Student: The target is the bacterial flagellar protein FliT: MAEHTAEAVLNLLKSWREAICTQVKALQEGNIETLEGFMQQSSKIQLHLQEIFKTSPRVLRDRQIAGLLRELHQDQGSIIEYLKGQTDELAREIATLRRNRTSLGGYKKKKDPSPRFMSKRT

The starting binder is a nanobody, with both chains numbered sequentially: QVQLVESGGGLVQPGGSLRLSCAASGSIKSILLRGWYRQAPGEQRESVASMLSSGLEMYADSVKGRFTISRDNAKNTVALQMNSLKPEDTAVYYCHAMLIENGKLFWYWGQGTQVTVSS

Modelled complex:
């Protein structure tokens, strides 16, 4: 029972590690759309781990599991901090575009950049 | 400010080995990632190997199994062991560091070191 639970946790941690690697590659490439998509995968893994820890907290006594969990939690936190900063910067860029469009609205409307730009955040 | 100094490049025959080293210095609160990029003549820079501050290692597919990234926290260095070198590995290798502060990304680069794989 405990060994099967520890194996399940290690497999989830390996999957989380793989998701983080993909997120870092997207970060290196500047691809925010890809980064946000892979964040959802990490969130699902985190929720599954939380369920296991709630019902089988003794698995956290395993030093390999505890160590790897700490490392992945730290790395994921750093990526989240970057993404929050990017969404703030994007909001400022959108506000600027809206002001410029309002200023020009008295002549003829230009293409509206808002819907395409906003869809990258979700 | 972060300064990066590479060493260890050179000329080697196909199948040979080299070890690159990169020392970081300066005012650093948190480095998310340190690693190596390379650039061959006429090509764009590409990521080769990276290590997160947590110790997680990442490799380009073309170098997996041949290259190994490692670190020495006491010396604040990161190293790249390159085995089974091929002519396609010929490039300038750049040490780099990526830092996240207050939601902003900062990139730092070394000067580069030439690796040439030729018979």
């Amino acid at each position: 029972m405990a060994e099967h639970t520890a194996e399940a946790v290690l497999n989830l941690l390996k999957s989380w590690r793989e998701a983080i690697c993909t997120q870092v590659k997207a970060l290196q490439e500047g691809n925010i759309e890809t980064l946000e998509g892979f964040m959802q995968q990490s969130s699902k893994i985190q929720l599954h781990l939380q369920e296991i820890f709630k019902t089988s907290p003794r698995v956290l006594r395993d030093r390999q599991i505890a160590g790897l969990l700490r490392e992945l939690h730290q790395d994921q936190g750093s990526i989240i901090e970057y993404l929050k900063g990017q969404t703030d910067e994007l909001a400022r860029e959108i506000a600027t575009l809206r002001r410029n469009r309002t200023s020009l609205g008295g002549y003829k409307k230009k293409k509206d950049p808002s819907p395409r730009f906003m869809s990258k955040r979700t | 400010q972060v300064q990066l100094v590479e060493s260890g490049g050179g000329l080697v025959q196909p199948g040979g080995s080299l070890r690159l080293s990169c020392a970081a210095s300066g005012s650093i609160k948190s480095i998310l990632l340190r690693g190596w990029y390379r650039q061959a003549p006429g090509e764009q820079r590409e990521s080769v190997a990276s290590m997160l501050s947590s110790g997680l290692e990442m490799y380009a597919d073309s170098v997996k199994g041949r290259f190994t990234i490692s670190r020495d926290n006491a010396k604040n260095t990161v190293a790249l062991q390159m085995n089974s070198l091929k002519p396609e590995d010929t490039a300038v290798y750049y040490c780099h560091a990526m830092l996240i502060e207050n939601g902003k990304l900062f990139w730092y680069w070394g000067q580069g070191t030439q690796v040439t794989v030729s018979s």

Tutor: Every structure and outcome here is a computational prediction, not a measurement.

Student: The first variant combines M98F, G103N, K104R and F106L. Binder M98 rests on target L27, G103 grazes the helix around target G85, and the other two make no lasting contact. Harmful or helpful?

Tutor: Helpful, the prediction says, so this becomes the current lead. In a shifted pose, F98 covers target V24, L27 and Q28, while N103 hydrogen-bonds to target Q86, E89 and the G85 backbone. The broader ring and the new amide could both contribute.

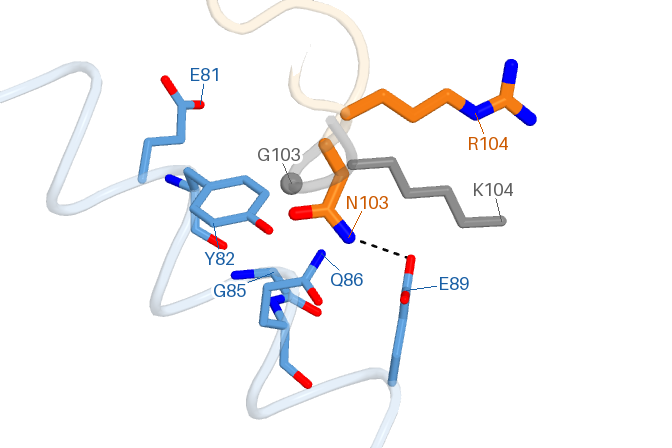
G103N and K104R near target Y82, G85, Q86 and E89, with old side chains gray, new ones orange and target residues blue. The close-ups each come from a single predicted structure, whose polar contacts are dashed; some don't hold up in repeat predictions, and the text doesn't count them.

Student: Next come L32I, S54F, N103S and L105F. The original residues touch target D75, R17, the Q86 region and L27/Y82, respectively. True or false: this variant would outperform the current lead.

Tutor: False, it is predicted to do far worse. No reliable pose emerges, so crowding by the rings or loss of N103's bonds are only guesses.

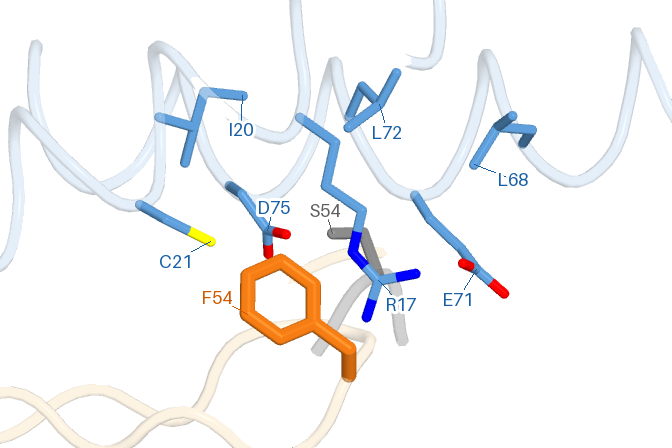
S54F near target R17, E71, L72 and D75.

Student: Binder L56 lies against target R17 and C21, while E57 has no stable partner. Tell me whether L56G with E57A leaves binding better or worse.

Tutor: Better, as modelled, and both mutations carry forward. G56 only brushes R17, but binder S47 and S50 gain hydrogen bonds to target K25, and L52 reaches target I20. Removing bulk may let this CDR2 loop settle differently.

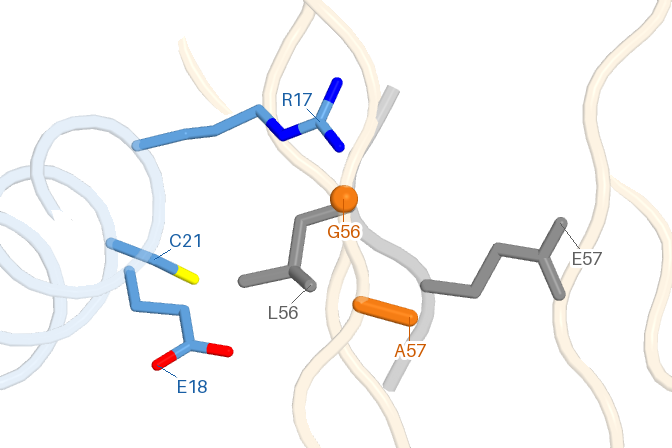
L56G and E57A near target R17, E18 and C21.

Student: Binder M58 touches target C21 and K25. Before I order M58Q, does it hurt binding?

Tutor: No, it is predicted to be essentially neutral, and the current lead stays. Glutamine keeps C21 and trades the K25 contact for a hydrogen bond to target T22, perhaps an even exchange.

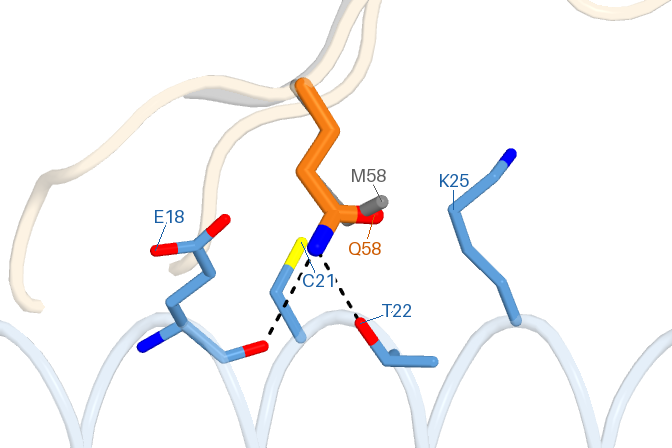
M58Q near target C21, T22 and K25.

Student: Binder L105 sits on target Y82. My claim is that L105I and the current lead bind about equally. True or false?

Tutor: False; the variant is predicted to bind worse. Isoleucine touches target L27 as well as Y82, so the contacts don't explain the loss.

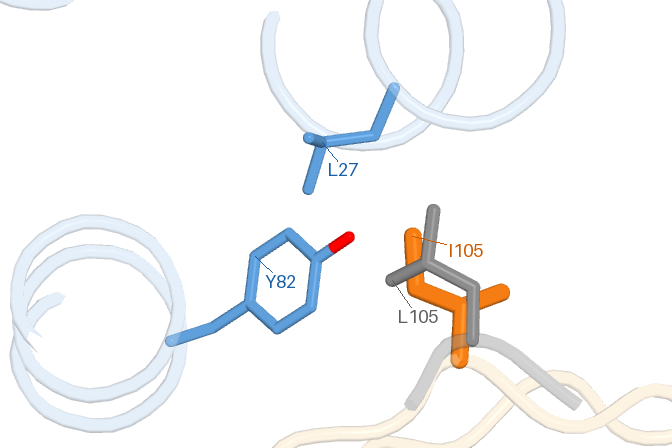
L105I near target L27 and Y82.

Student: Take S54A, G56I, M58F and N103D. Binder S54 bonds to target R17 and D75, G56 skims R17, M58 meets C21 and K25, and N103 bonds around Q86. Are these tolerated without loss of affinity?

Tutor: No, predicted affinity falls steeply, and the binder cannot be placed reliably. Alanine removes a hydroxyl and aspartate might repel target E89, but neither is tested alone.

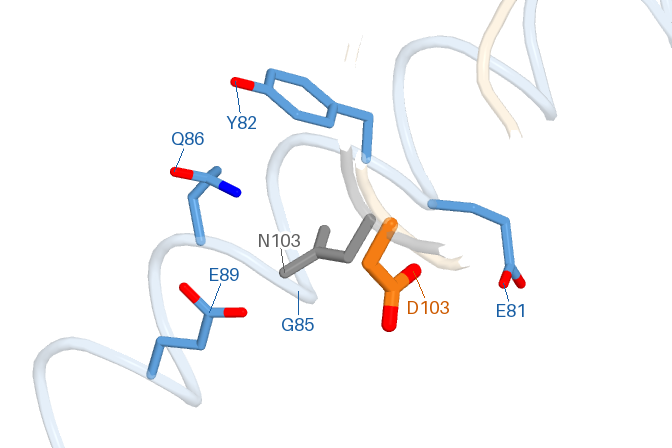
N103D laid onto the earlier pose, near target G85, Q86 and E89.

Student: What about L52V, S54N, R104H and L105I? Binder L52 contacts target R17, I20 and C21, S54 bonds to R17 and D75, and R104 grazes Y82, where L105 rests. Harmful or helpful?

Tutor: Very harmful, by the prediction. N54 still bonds to D75, but the pose moves, breaking the bonds from binder S50 to target K25 and binder N103 to target E89. Those losses may add to the cost of L105I.

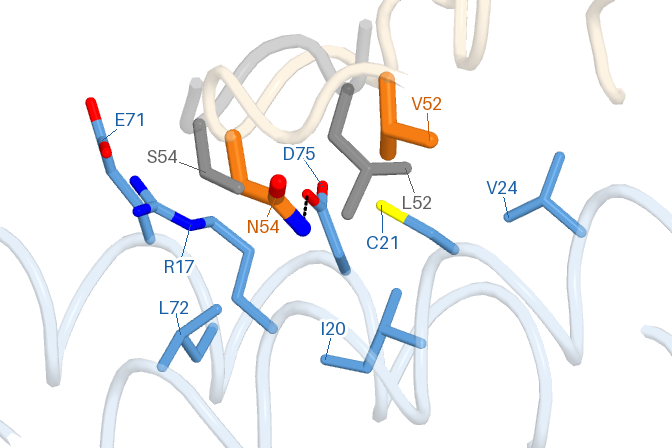
S54N and L52V near target R17, C21, V24 and D75.

Student: L52T alone replaces that leucine against target R17, I20 and C21. True or false: it would outperform the current lead.

Tutor: True, it is predicted to bind better and becomes the current lead. T52 keeps only C21, and the bonds to target K25 disappear. However, binder S54 gains packing on target L72 and a backbone bond to D75, while binder framework R71 forms a salt bridge with target E71. The smaller side chain seems to let other residues engage.

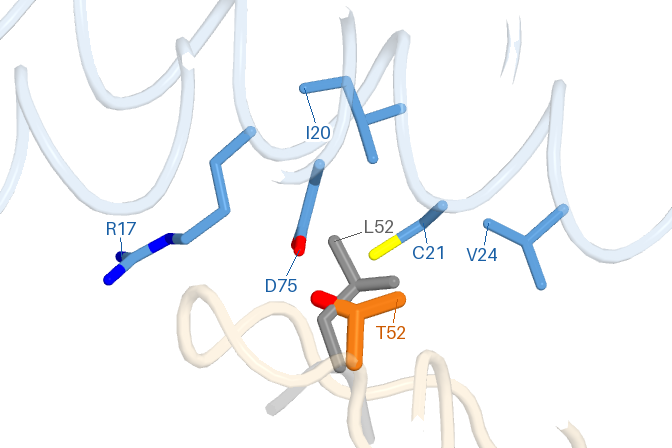
L52T near target R17, I20, C21 and D75.

Student: Binder I100 leans on target Y82. Does I100L leave binding better or worse?

Tutor: Neither; computed binding is about equal, so I100 stays. Leucine also reaches target L27, S78 and I79, but wider contact brings no evident benefit.

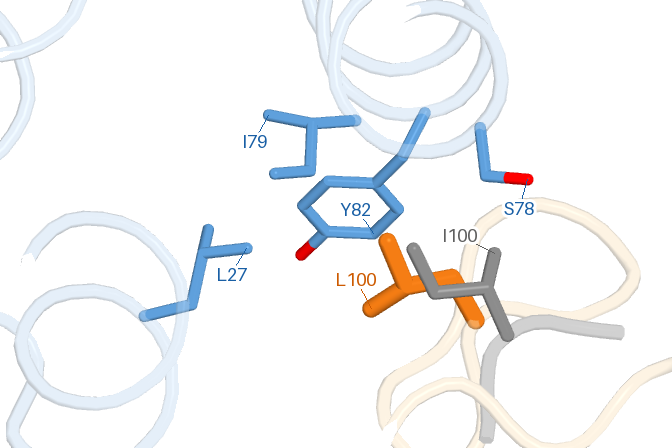
I100L near target L27, S78, I79 and Y82.

Student: Consider L32F, L33F, G56R and F98L. Binder L32, L33 and F98 all meet target V24, while G56 skims target R17 and C21. Before I order this variant, does it hurt binding?

Tutor: Yes, predicted binding suffers badly, with no dependable pose. New rings might crowd V24, leucine might cover less than F98, or arginine might repel R17.

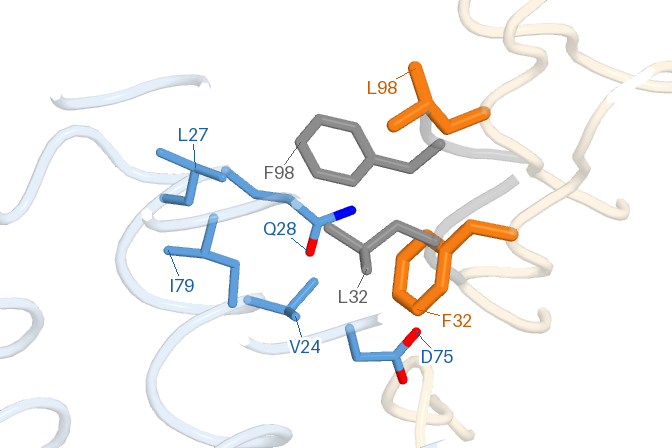
L32F and F98L laid onto the earlier pose, near target V24, L27, Q28 and D75.

Student: Binder S53 and S54 both hydrogen-bond to target D75. I claim S53L with S54E ties the current lead. True or false?

Tutor: False; it is expected to bind far worse, and its placement is uncertain. Plausibly, D75 loses its hydroxyl partners and faces another negative charge instead.

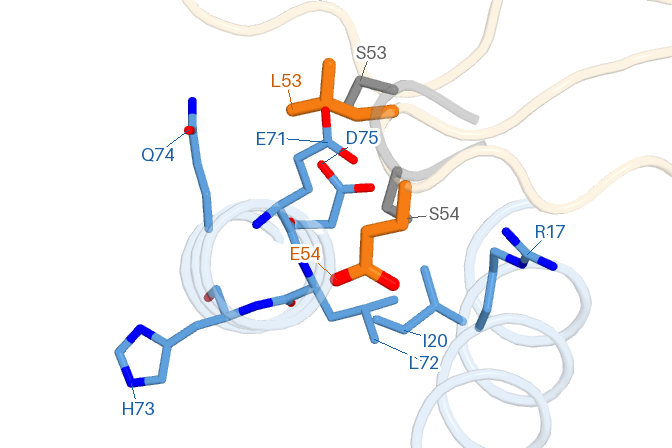
S54E and S53L laid onto the earlier pose, near target E71, L72 and D75.

Student: Binder S54 nestles against target E71, L72 and D75, and I100 against Y82. Are S54T and I100W tolerated without loss of affinity?

Tutor: No, modelled affinity drops sharply, leaving no trustworthy pose. Threonine keeps a hydroxyl, so the trouble may be bulk, from its methyl group or from tryptophan.

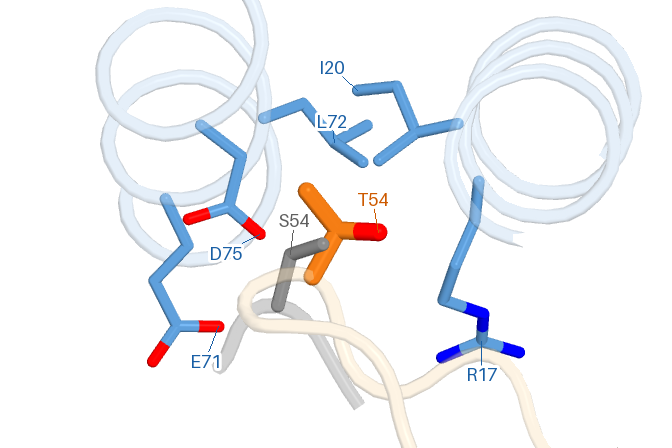
S54T laid onto the earlier pose, near target E71, L72 and D75.

Student: Binder L32 touches target V24 and D75, and N103 bonds to target Q86 and E89. Is L32W with N103I harmful or helpful?

Tutor: Strongly harmful, as computed. Tryptophan leaves D75 and stretches to target L27, S78, I79 and Y82, while I103 keeps only a backbone bond to Q86. The added hydrophobic contact may not repay the lost polar bonds.

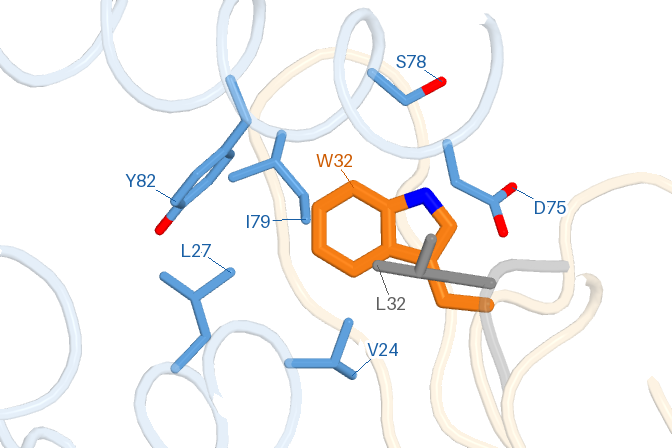
L32W near target V24, L27, I79 and Y82.

Student: I100T and N103D alter the binder's contacts with target Y82 and with G85, Q86 and E89. True or false: they would outperform the current lead.

Tutor: False, predicted binding is far weaker. The pose shifts, and neither new residue holds on to the target. Threonine offers less hydrophobic surface, and aspartate's side chain cannot donate hydrogen bonds as asparagine's does; either could matter.

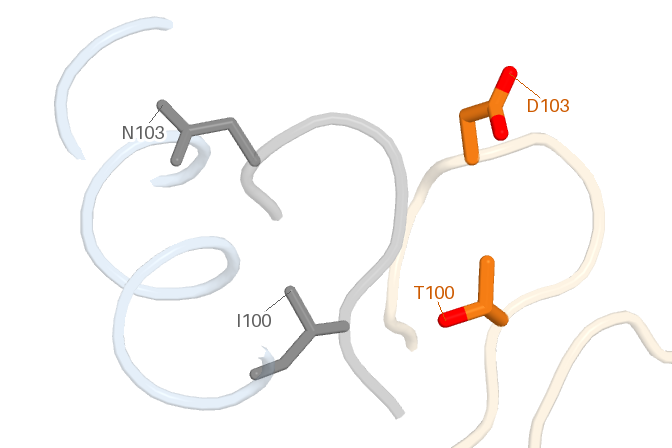
N103D and I100T, with the old binder laid onto the new pose and no target residue close enough to draw.

Student: Now S54T, G55N, N103D and L105I. Binder S54 and N103 bond to target D75 and Q86/E89, G55 brushes R17, and L105 touches L27 and Y82. Better or worse?

Tutor: Much worse in the prediction, with no credible pose to inspect. L105I is unfavorable alone in an earlier lead, and S54T and N103D could disturb both polar patches.

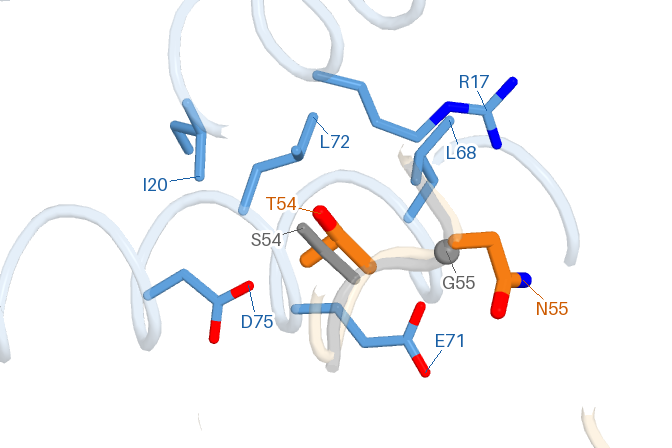
S54T and G55N laid onto the earlier pose, near target R17, E71 and D75.

Student: Binder M58 touches target C21, I100 and L105 share target Y82, and E101 has no regular partner. Before I order M58D, I100L, E101A and L105R together, do they hurt binding?

Tutor: No, they are predicted to be about neutral, so the current lead stands. D58 forms a salt bridge with target K25, and L100 meets target I79 and Y82. R105 keeps Y82 while bonding to the backbone of target L27. New polar contacts may offset lost packing.

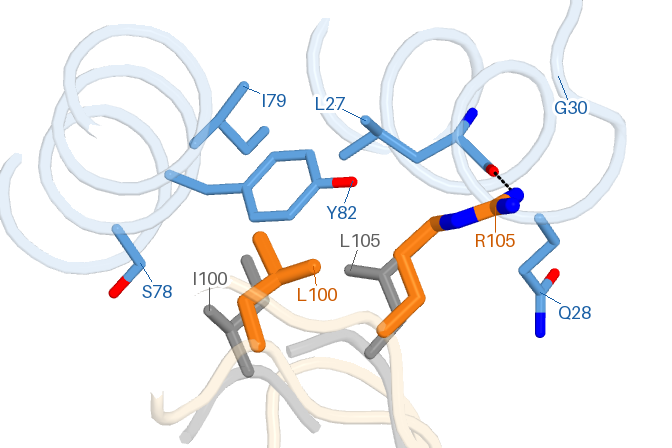
L105R and I100L near target L27, I79 and Y82.

Student: Which design is best overall?

Tutor: The one carrying L52T, L56G, E57A, M98F, G103N, K104R and F106L. It has a confidently modelled interface and is predicted to bind far better than the start: QVQLVESGGGLVQPGGSLRLSCAASGSIKSILLRGWYRQAPGEQRESVASMTSSGGAMYADSVKGRFTISRDNAKNTVALQMNSLKPEDTAVYYCHAFLIENNRLLWYWGQGTQVTVSS

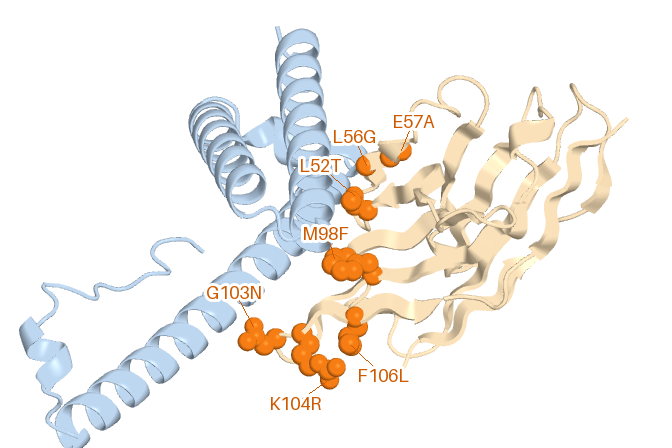
The final complex, with the target pale blue, the binder pale orange and side chains that differ from the start as orange spheres.

Student: So what does FliT want from a binder?

Tutor: The predictions favor a hydrophobic middle between polar patches. Binder L32, L33, F98, I100, L105 and W107 cover target V24, L27, Q28 and Y82. On one side, the small hydroxyl-bearing S53 and S54 bond to target D75, and binder R71 pairs with target E71. On the other, the amide of binder N103 bonds to target Q86 and E89.

They also favor threonine over leucine at binder position 52, and glycine at 56 together with alanine at 57. Position 58 accepts glutamine, and 100 accepts leucine. They disfavor isoleucine at 105, and every variant replacing L32, S54 or N103 fares far worse, though always with other mutations present. The likeliest things to avoid are extra bulk at 32 or 54 and negative charges facing target D75 or E89.